Client: The target is the flagellar assembly factor FliW from Nautilia: MKFKVKKPIPGFENVEEVELSKVDDTIAVLKDGEGRVLFSLINPFALREYSFDVPSDVKALLNINENSKIEVYNNIVMKEPVTESIVNFKAPFLFNLDNQTCAQVILENETFEKMGEFLN

The starting nanobody, numbered sequentially, is: DVQLVESGGGLVQPGGSLRLSCAASGDVSGILAMGWYRQAPGKQRELVATINILGYTGYADSVKGRFTISRDNAKNTVYLQMNSLRPEDTAVYYCNAVKLKDLRYLVDYWGQGTLVTVSS

Consultant: All structures and binding effects discussed here are computed, not measured.

Client: Round one is Leu54Thr, in the nanobody's CDR2. What happens?

Consultant: Leu54 packs against the target's Ile42 and Met115 and forms a backbone hydrogen bond with Asn120. The substitution is expected to reduce affinity. Threonine keeps both packing partners and adds Leu47, but loses the bond. A small polar residue probably suits this hydrophobic patch less well.

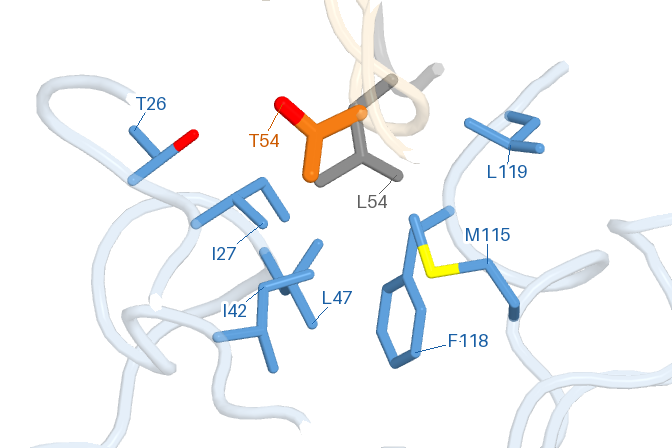
Leu54Thr near Ile42, Leu47 and Met115, with the old side chain gray, the new one orange and target residues blue. Only one of the repeated predictions is pictured each time, with dashes for its possible hydrogen bonds; the text counts only contacts that most of the models share.

Client: And Tyr56Asp, in the same loop?

Consultant: Tyr56 rests on the target's Ala46 and hydrogen-bonds to its backbone. The modelled interaction gets weaker. Aspartate bonds to the target's Thr26 instead, which apparently cannot make up for leaving Ala46.

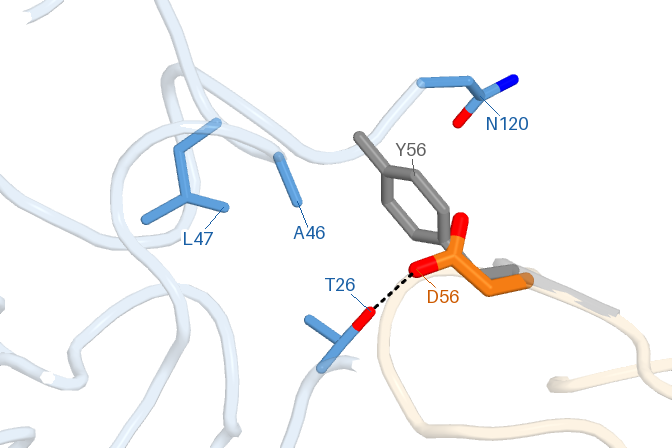
Tyr56Asp with the target's Thr26 and Ala46.

Client: What about Tyr105Ser, in CDR3?

Consultant: Tyr105 lies against the target's Arg36. This variant ranks lower. Serine only grazes the target's Val37, and presumably lacks the broad face that an aromatic ring offers an arginine.

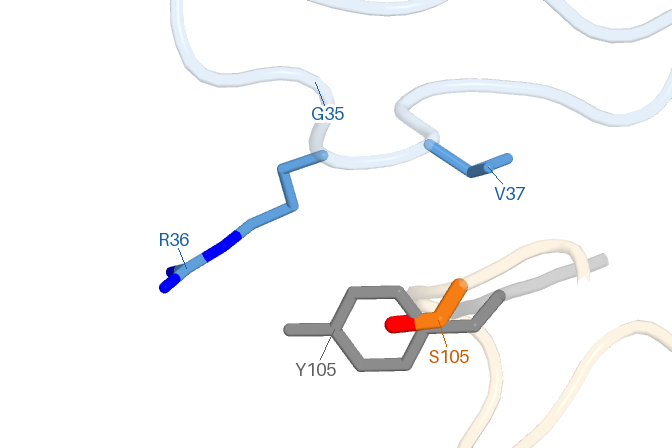
Tyr105Ser with the target's Arg36 and Val37.

Client: Next door, Arg104Thr?

Consultant: Arg104 makes a backbone hydrogen bond with the target's Val37, but sits close to the target's Arg36, another positive charge. The substitution is predicted to stabilize the complex, so it enters the template, the best design so far. Threonine keeps the bond and packs against Arg36. Relief of charge repulsion is the likely benefit.

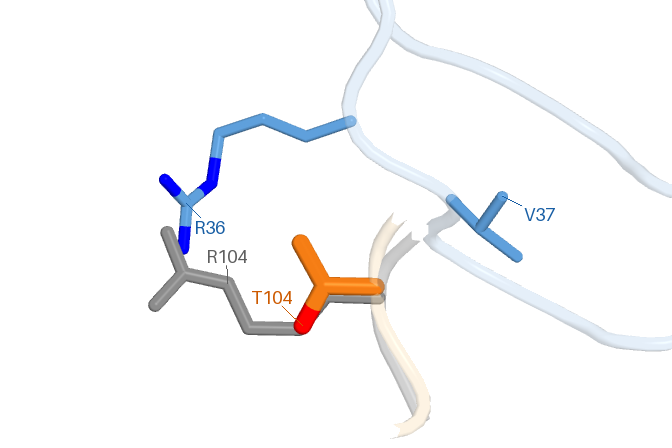
Arg104Thr with the target's Arg36 and Val37.

Client: How does Gly58Glu fare on that template?

Consultant: Gly58, in CDR2, has no lasting contact with the target. The modelled interaction gets much weaker. Glutamate hydrogen-bonds to the backbone of the target's Asp25, but brings its negative charge near both Asp24 and Asp25. Repulsion probably outweighs the new bond.

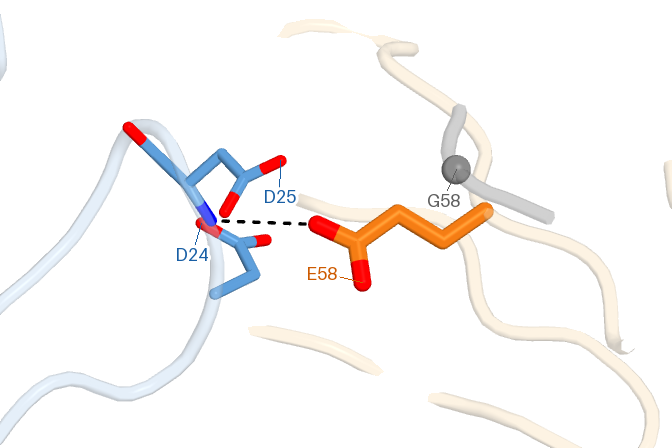
Gly58Glu with the target's Asp24 and Asp25.

Client: And Gly55Asp?

Consultant: This CDR2 glycine just brushes the target's Asn120. Aspartate is expected to reduce affinity. It finds no steady partner, and the neighboring Leu54 and Tyr56 lose their contacts with Asn120. The loop may depend on glycine's backbone freedom.

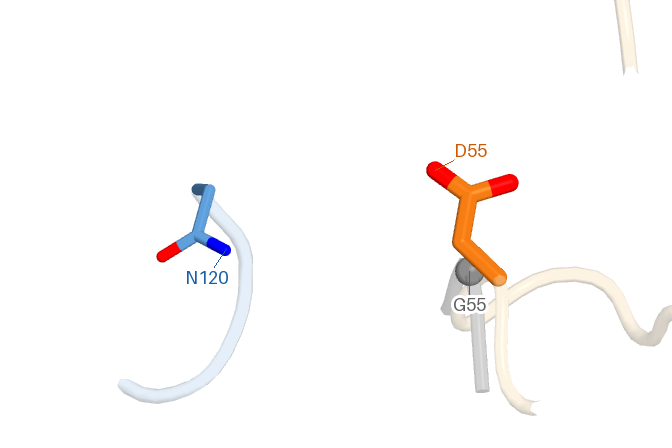
Gly55Asp with the target's Asn120.

Client: What does Ile53Met do?

Consultant: In the template, Ile53 of CDR2 packs against the target's Val82. The variant ranks lower. Methionine reaches the target's Met78 as well as Val82, while the nanobody's Leu54 and Tyr56 lose hydrogen bonds. A long, flexible side chain may fit poorly here despite touching more.

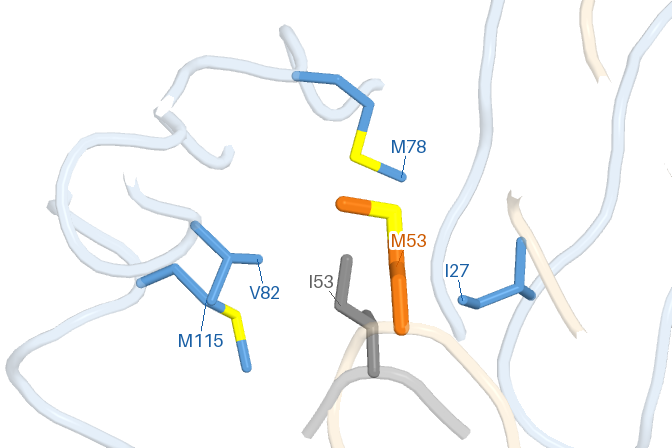
Ile53Met with the target's Met78 and Val82.

Client: Leu103Ile only moves a branch. Does that matter?

Consultant: Leu103, in CDR3, lightly touches the target's Val37 and Met78. The substitution is predicted to destabilize the complex substantially. Isoleucine keeps only the faint Val37 contact. So small a local difference doesn't explain the drop, though branching next to the backbone might disturb the loop.

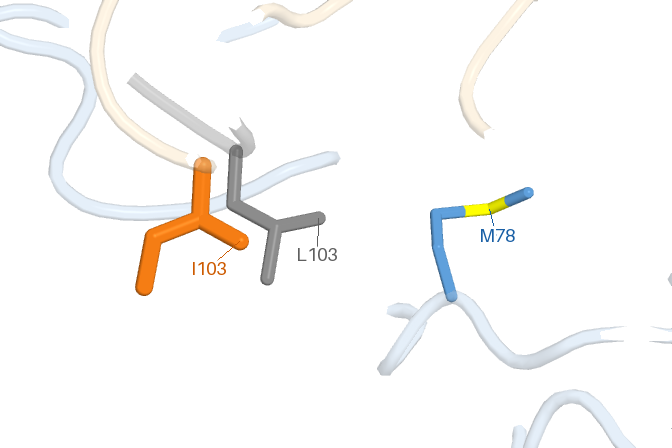
Leu103Ile with the target's Met78.

Client: Back at position 104, what about Thr104Phe?

Consultant: Thr104 has its packing against the target's Arg36 and its backbone bond to Val37. Phenylalanine ranks far lower. The bond survives but the packing goes, and several contacts shift elsewhere. A bulky, rigid ring may be hard to accommodate here.

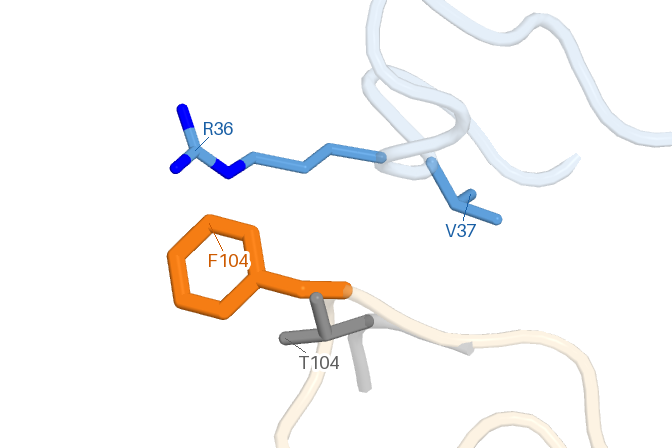
Thr104Phe with the target's Arg36 and Val37.

Client: And Tyr105Met?

Consultant: The template's Tyr105 still leans on the target's Arg36. With methionine, the modelled interaction gets much weaker. It leaves Arg36 and scarcely meets Val37, suggesting that a long hydrophobic chain cannot stand in for the ring.

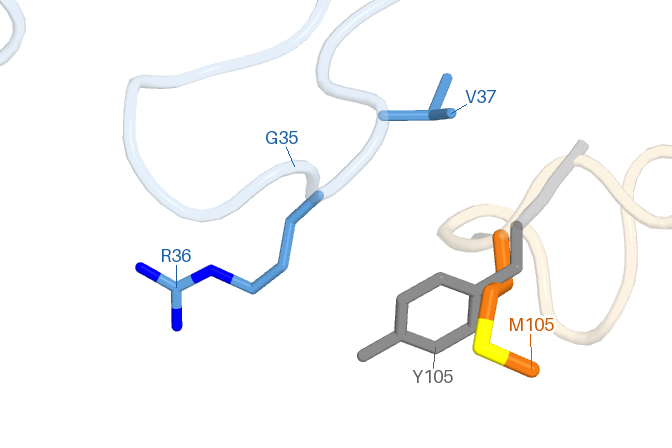
Tyr105Met with the target's Arg36 and Val37.

Client: Tyr105Val, then?

Consultant: This replaces the same ring beside the target's Arg36, and is expected to reduce affinity sharply. Valine manages only a glancing contact with Val37. It is probably too short to cover the arginine.

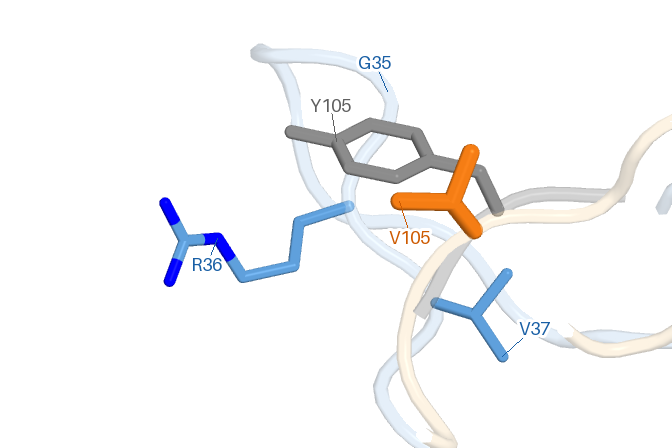
Tyr105Val with the target's Arg36 and Val37.

Client: How about an acid there, Tyr105Glu?

Consultant: Tyrosine's partner, the target's Arg36, is positively charged. The glutamate variant ranks far lower. No salt bridge appears, just the same marginal touch on Val37. Aromatic packing seems to matter more here than an opposite charge.

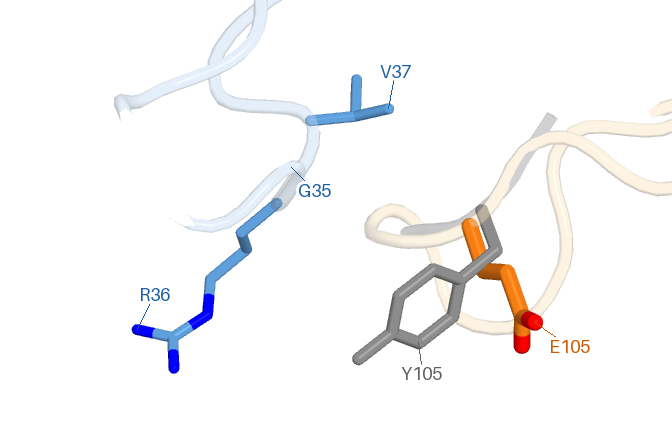
Tyr105Glu with the target's Arg36 and Val37.

Client: Returning to CDR2, what of Ile53Val?

Consultant: Ile53 sits against the target's Val82. Valine is expected to enhance affinity and joins Thr104 in the template. It packs against the target's Met78, while the nanobody's Leu54 picks up Val82 and Ile27. The hydrogen bonds lost with methionine go here too, so they don't explain the difference. A smaller side chain may let the loop settle better.

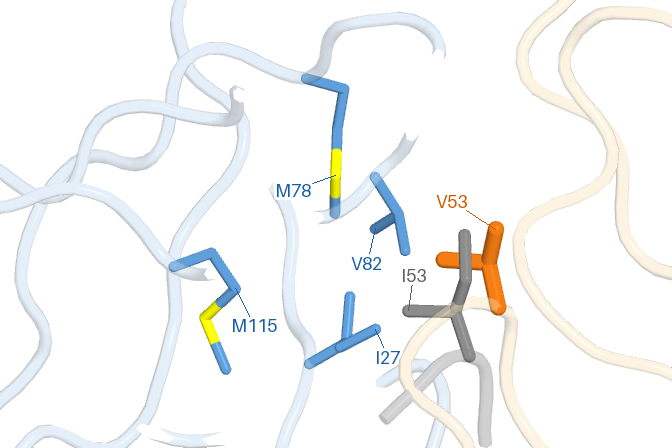
Ile53Val with the target's Met78 and Val82.

Client: And Tyr56Arg on this template?

Consultant: Tyr56 now packs against the target's Thr26. The substitution is predicted to destabilize the complex. Arginine keeps that contact and hydrogen-bonds to the backbone of Ala46, while the nanobody's Val53 and Leu54 rearrange their packing. The contacts give no clear cause, though neither charged replacement has matched tyrosine.

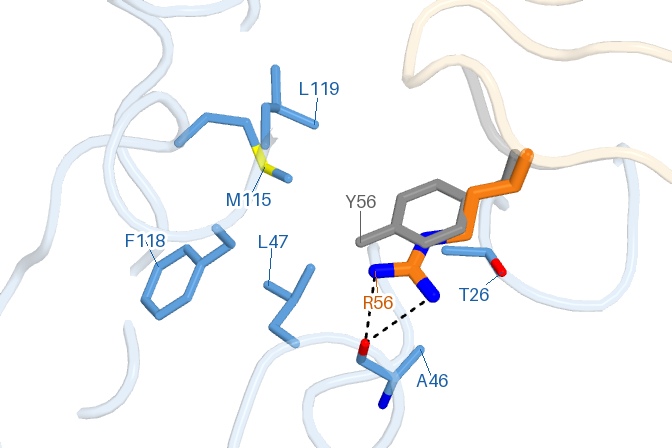
Tyr56Arg with the target's Thr26 and Ala46.

Client: What about Gly30Phe, in CDR1?

Consultant: Gly30 has no stable partner on the target. The modelled interaction gets stronger, and Phe30 is carried into the template. Its ring packs against the target's Met78, Lys79 and Glu80, and its backbone hydrogen-bonds to Glu80. Covering this loop probably supplies an extra anchor. Meanwhile, the nanobody's Val53 moves to Val82 and Tyr56 returns to Ala46.

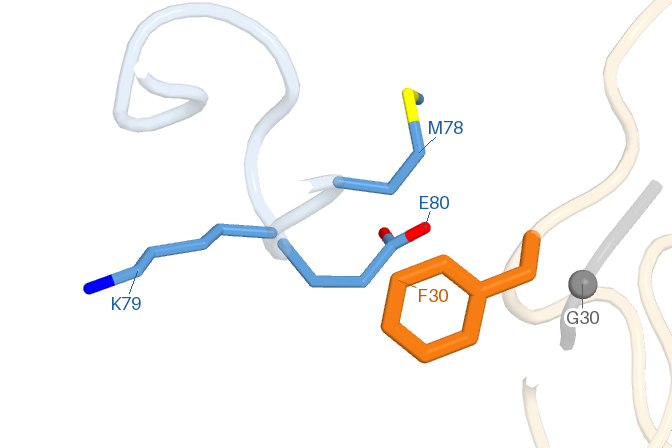
Gly30Phe with the target's Met78, Lys79 and Glu80.

Client: With Val53 and Phe30 present, how does Thr104Phe do?

Consultant: Thr104 still contacts the target's Arg36 and Val37. Phenylalanine ranks lower, though by less than before. Only the backbone bond to Val37 remains, and the nanobody's Tyr105 loses its contact with the target's Gly35. The ring again seems an awkward fit.

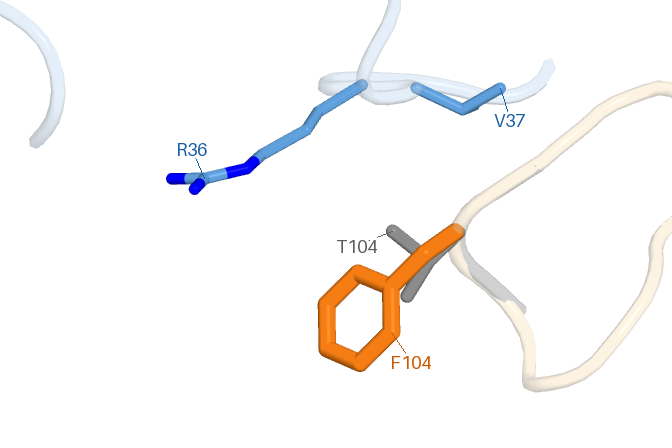
Thr104Phe with the target's Arg36 and Val37.

Client: And Leu54Thr in this setting?

Consultant: Leu54 now nestles among the target's Ile27, Ile42, Met115 and Leu119. Threonine is expected to reduce affinity. It retains only Met115 and Leu119, and the nanobody's Tyr56 comes away from Ala46. As in round one, the patch appears to prefer the larger, nonpolar leucine.

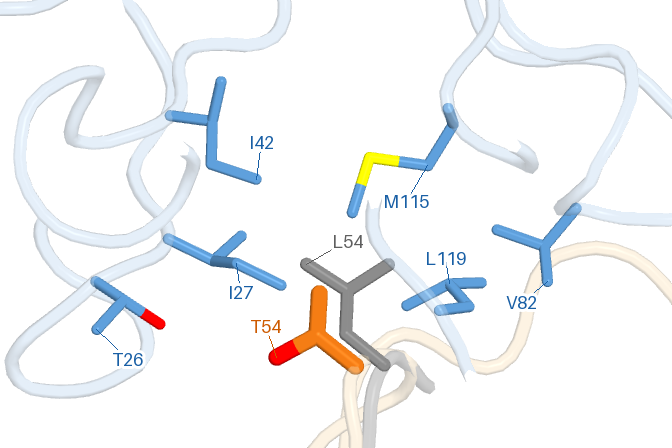
Leu54Thr with the target's Ile27, Ile42, Met115 and Leu119.

Client: What does Thr104Leu do?

Consultant: Again the starting point is threonine against the target's Arg36, with a backbone bond to Val37. Predicted affinity is essentially unchanged, so the template keeps threonine. Leucine holds the bond but gives up the packing, just as phenylalanine does. That packing therefore seems dispensable, and threonine's advantage over arginine probably comes mainly from being uncharged.

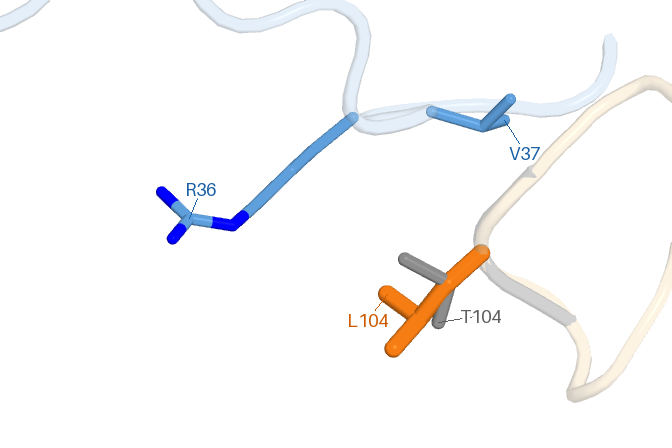
Thr104Leu with the target's Arg36 and Val37.

Client: Which design comes out best overall?

Consultant: The one combining Gly30Phe, Ile53Val and Arg104Thr. It ranks far higher than the starting nanobody, and its interface is predicted with confidence.

Its sequence is: DVQLVESGGGLVQPGGSLRLSCAASGDVSFILAMGWYRQAPGKQRELVATINVLGYTGYADSVKGRFTISRDNAKNTVYLQMNSLRPEDTAVYYCNAVKLKDLTYLVDYWGQGTLVTVSS

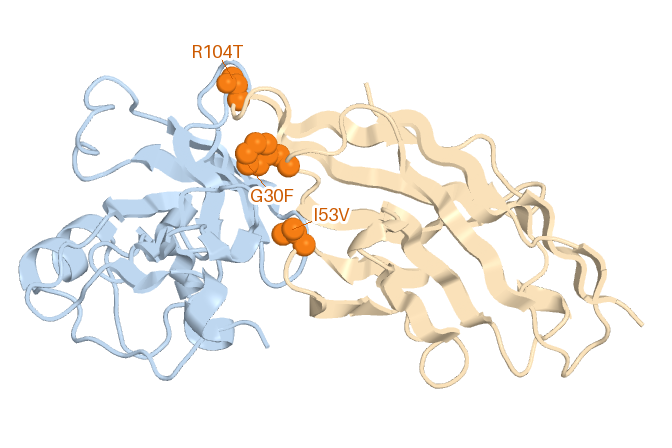
The whole final complex, with the target pale blue, the nanobody pale orange and the side chains that differ from the start as orange spheres.

Client: So what does FliW want from a binder?

Consultant: The predictions favor anchors from all three loops. In CDR1, Phe30 covers the target's loop from Met78 to Glu80. In CDR2, they favor a compact valine at 53 beside the target's Val82, leucine at 54 in the hydrophobic patch of Ile27, Ile42, Met115 and Leu119, and tyrosine at 56 against Ala46. In CDR3, they favor tyrosine at 105 against the target's Arg36, and an uncharged, nonaromatic residue at 104, whose backbone bonds to Val37.

Other contacts go untested: the nanobody's Asn52 hydrogen-bonds to the target's Asp24, while Leu32, Val98, Leu100 and Leu106 cover the target's Val23, Val29 and Val37 between them.

The predictions argue against like charges, whether arginine at 104 near the target's Arg36 or glutamate at 58 near Asp24 and Asp25. They also disfavor methionine at 53, threonine at 54, aspartate at 55, charge at 56, isoleucine at 103 and giving up the ring at 105.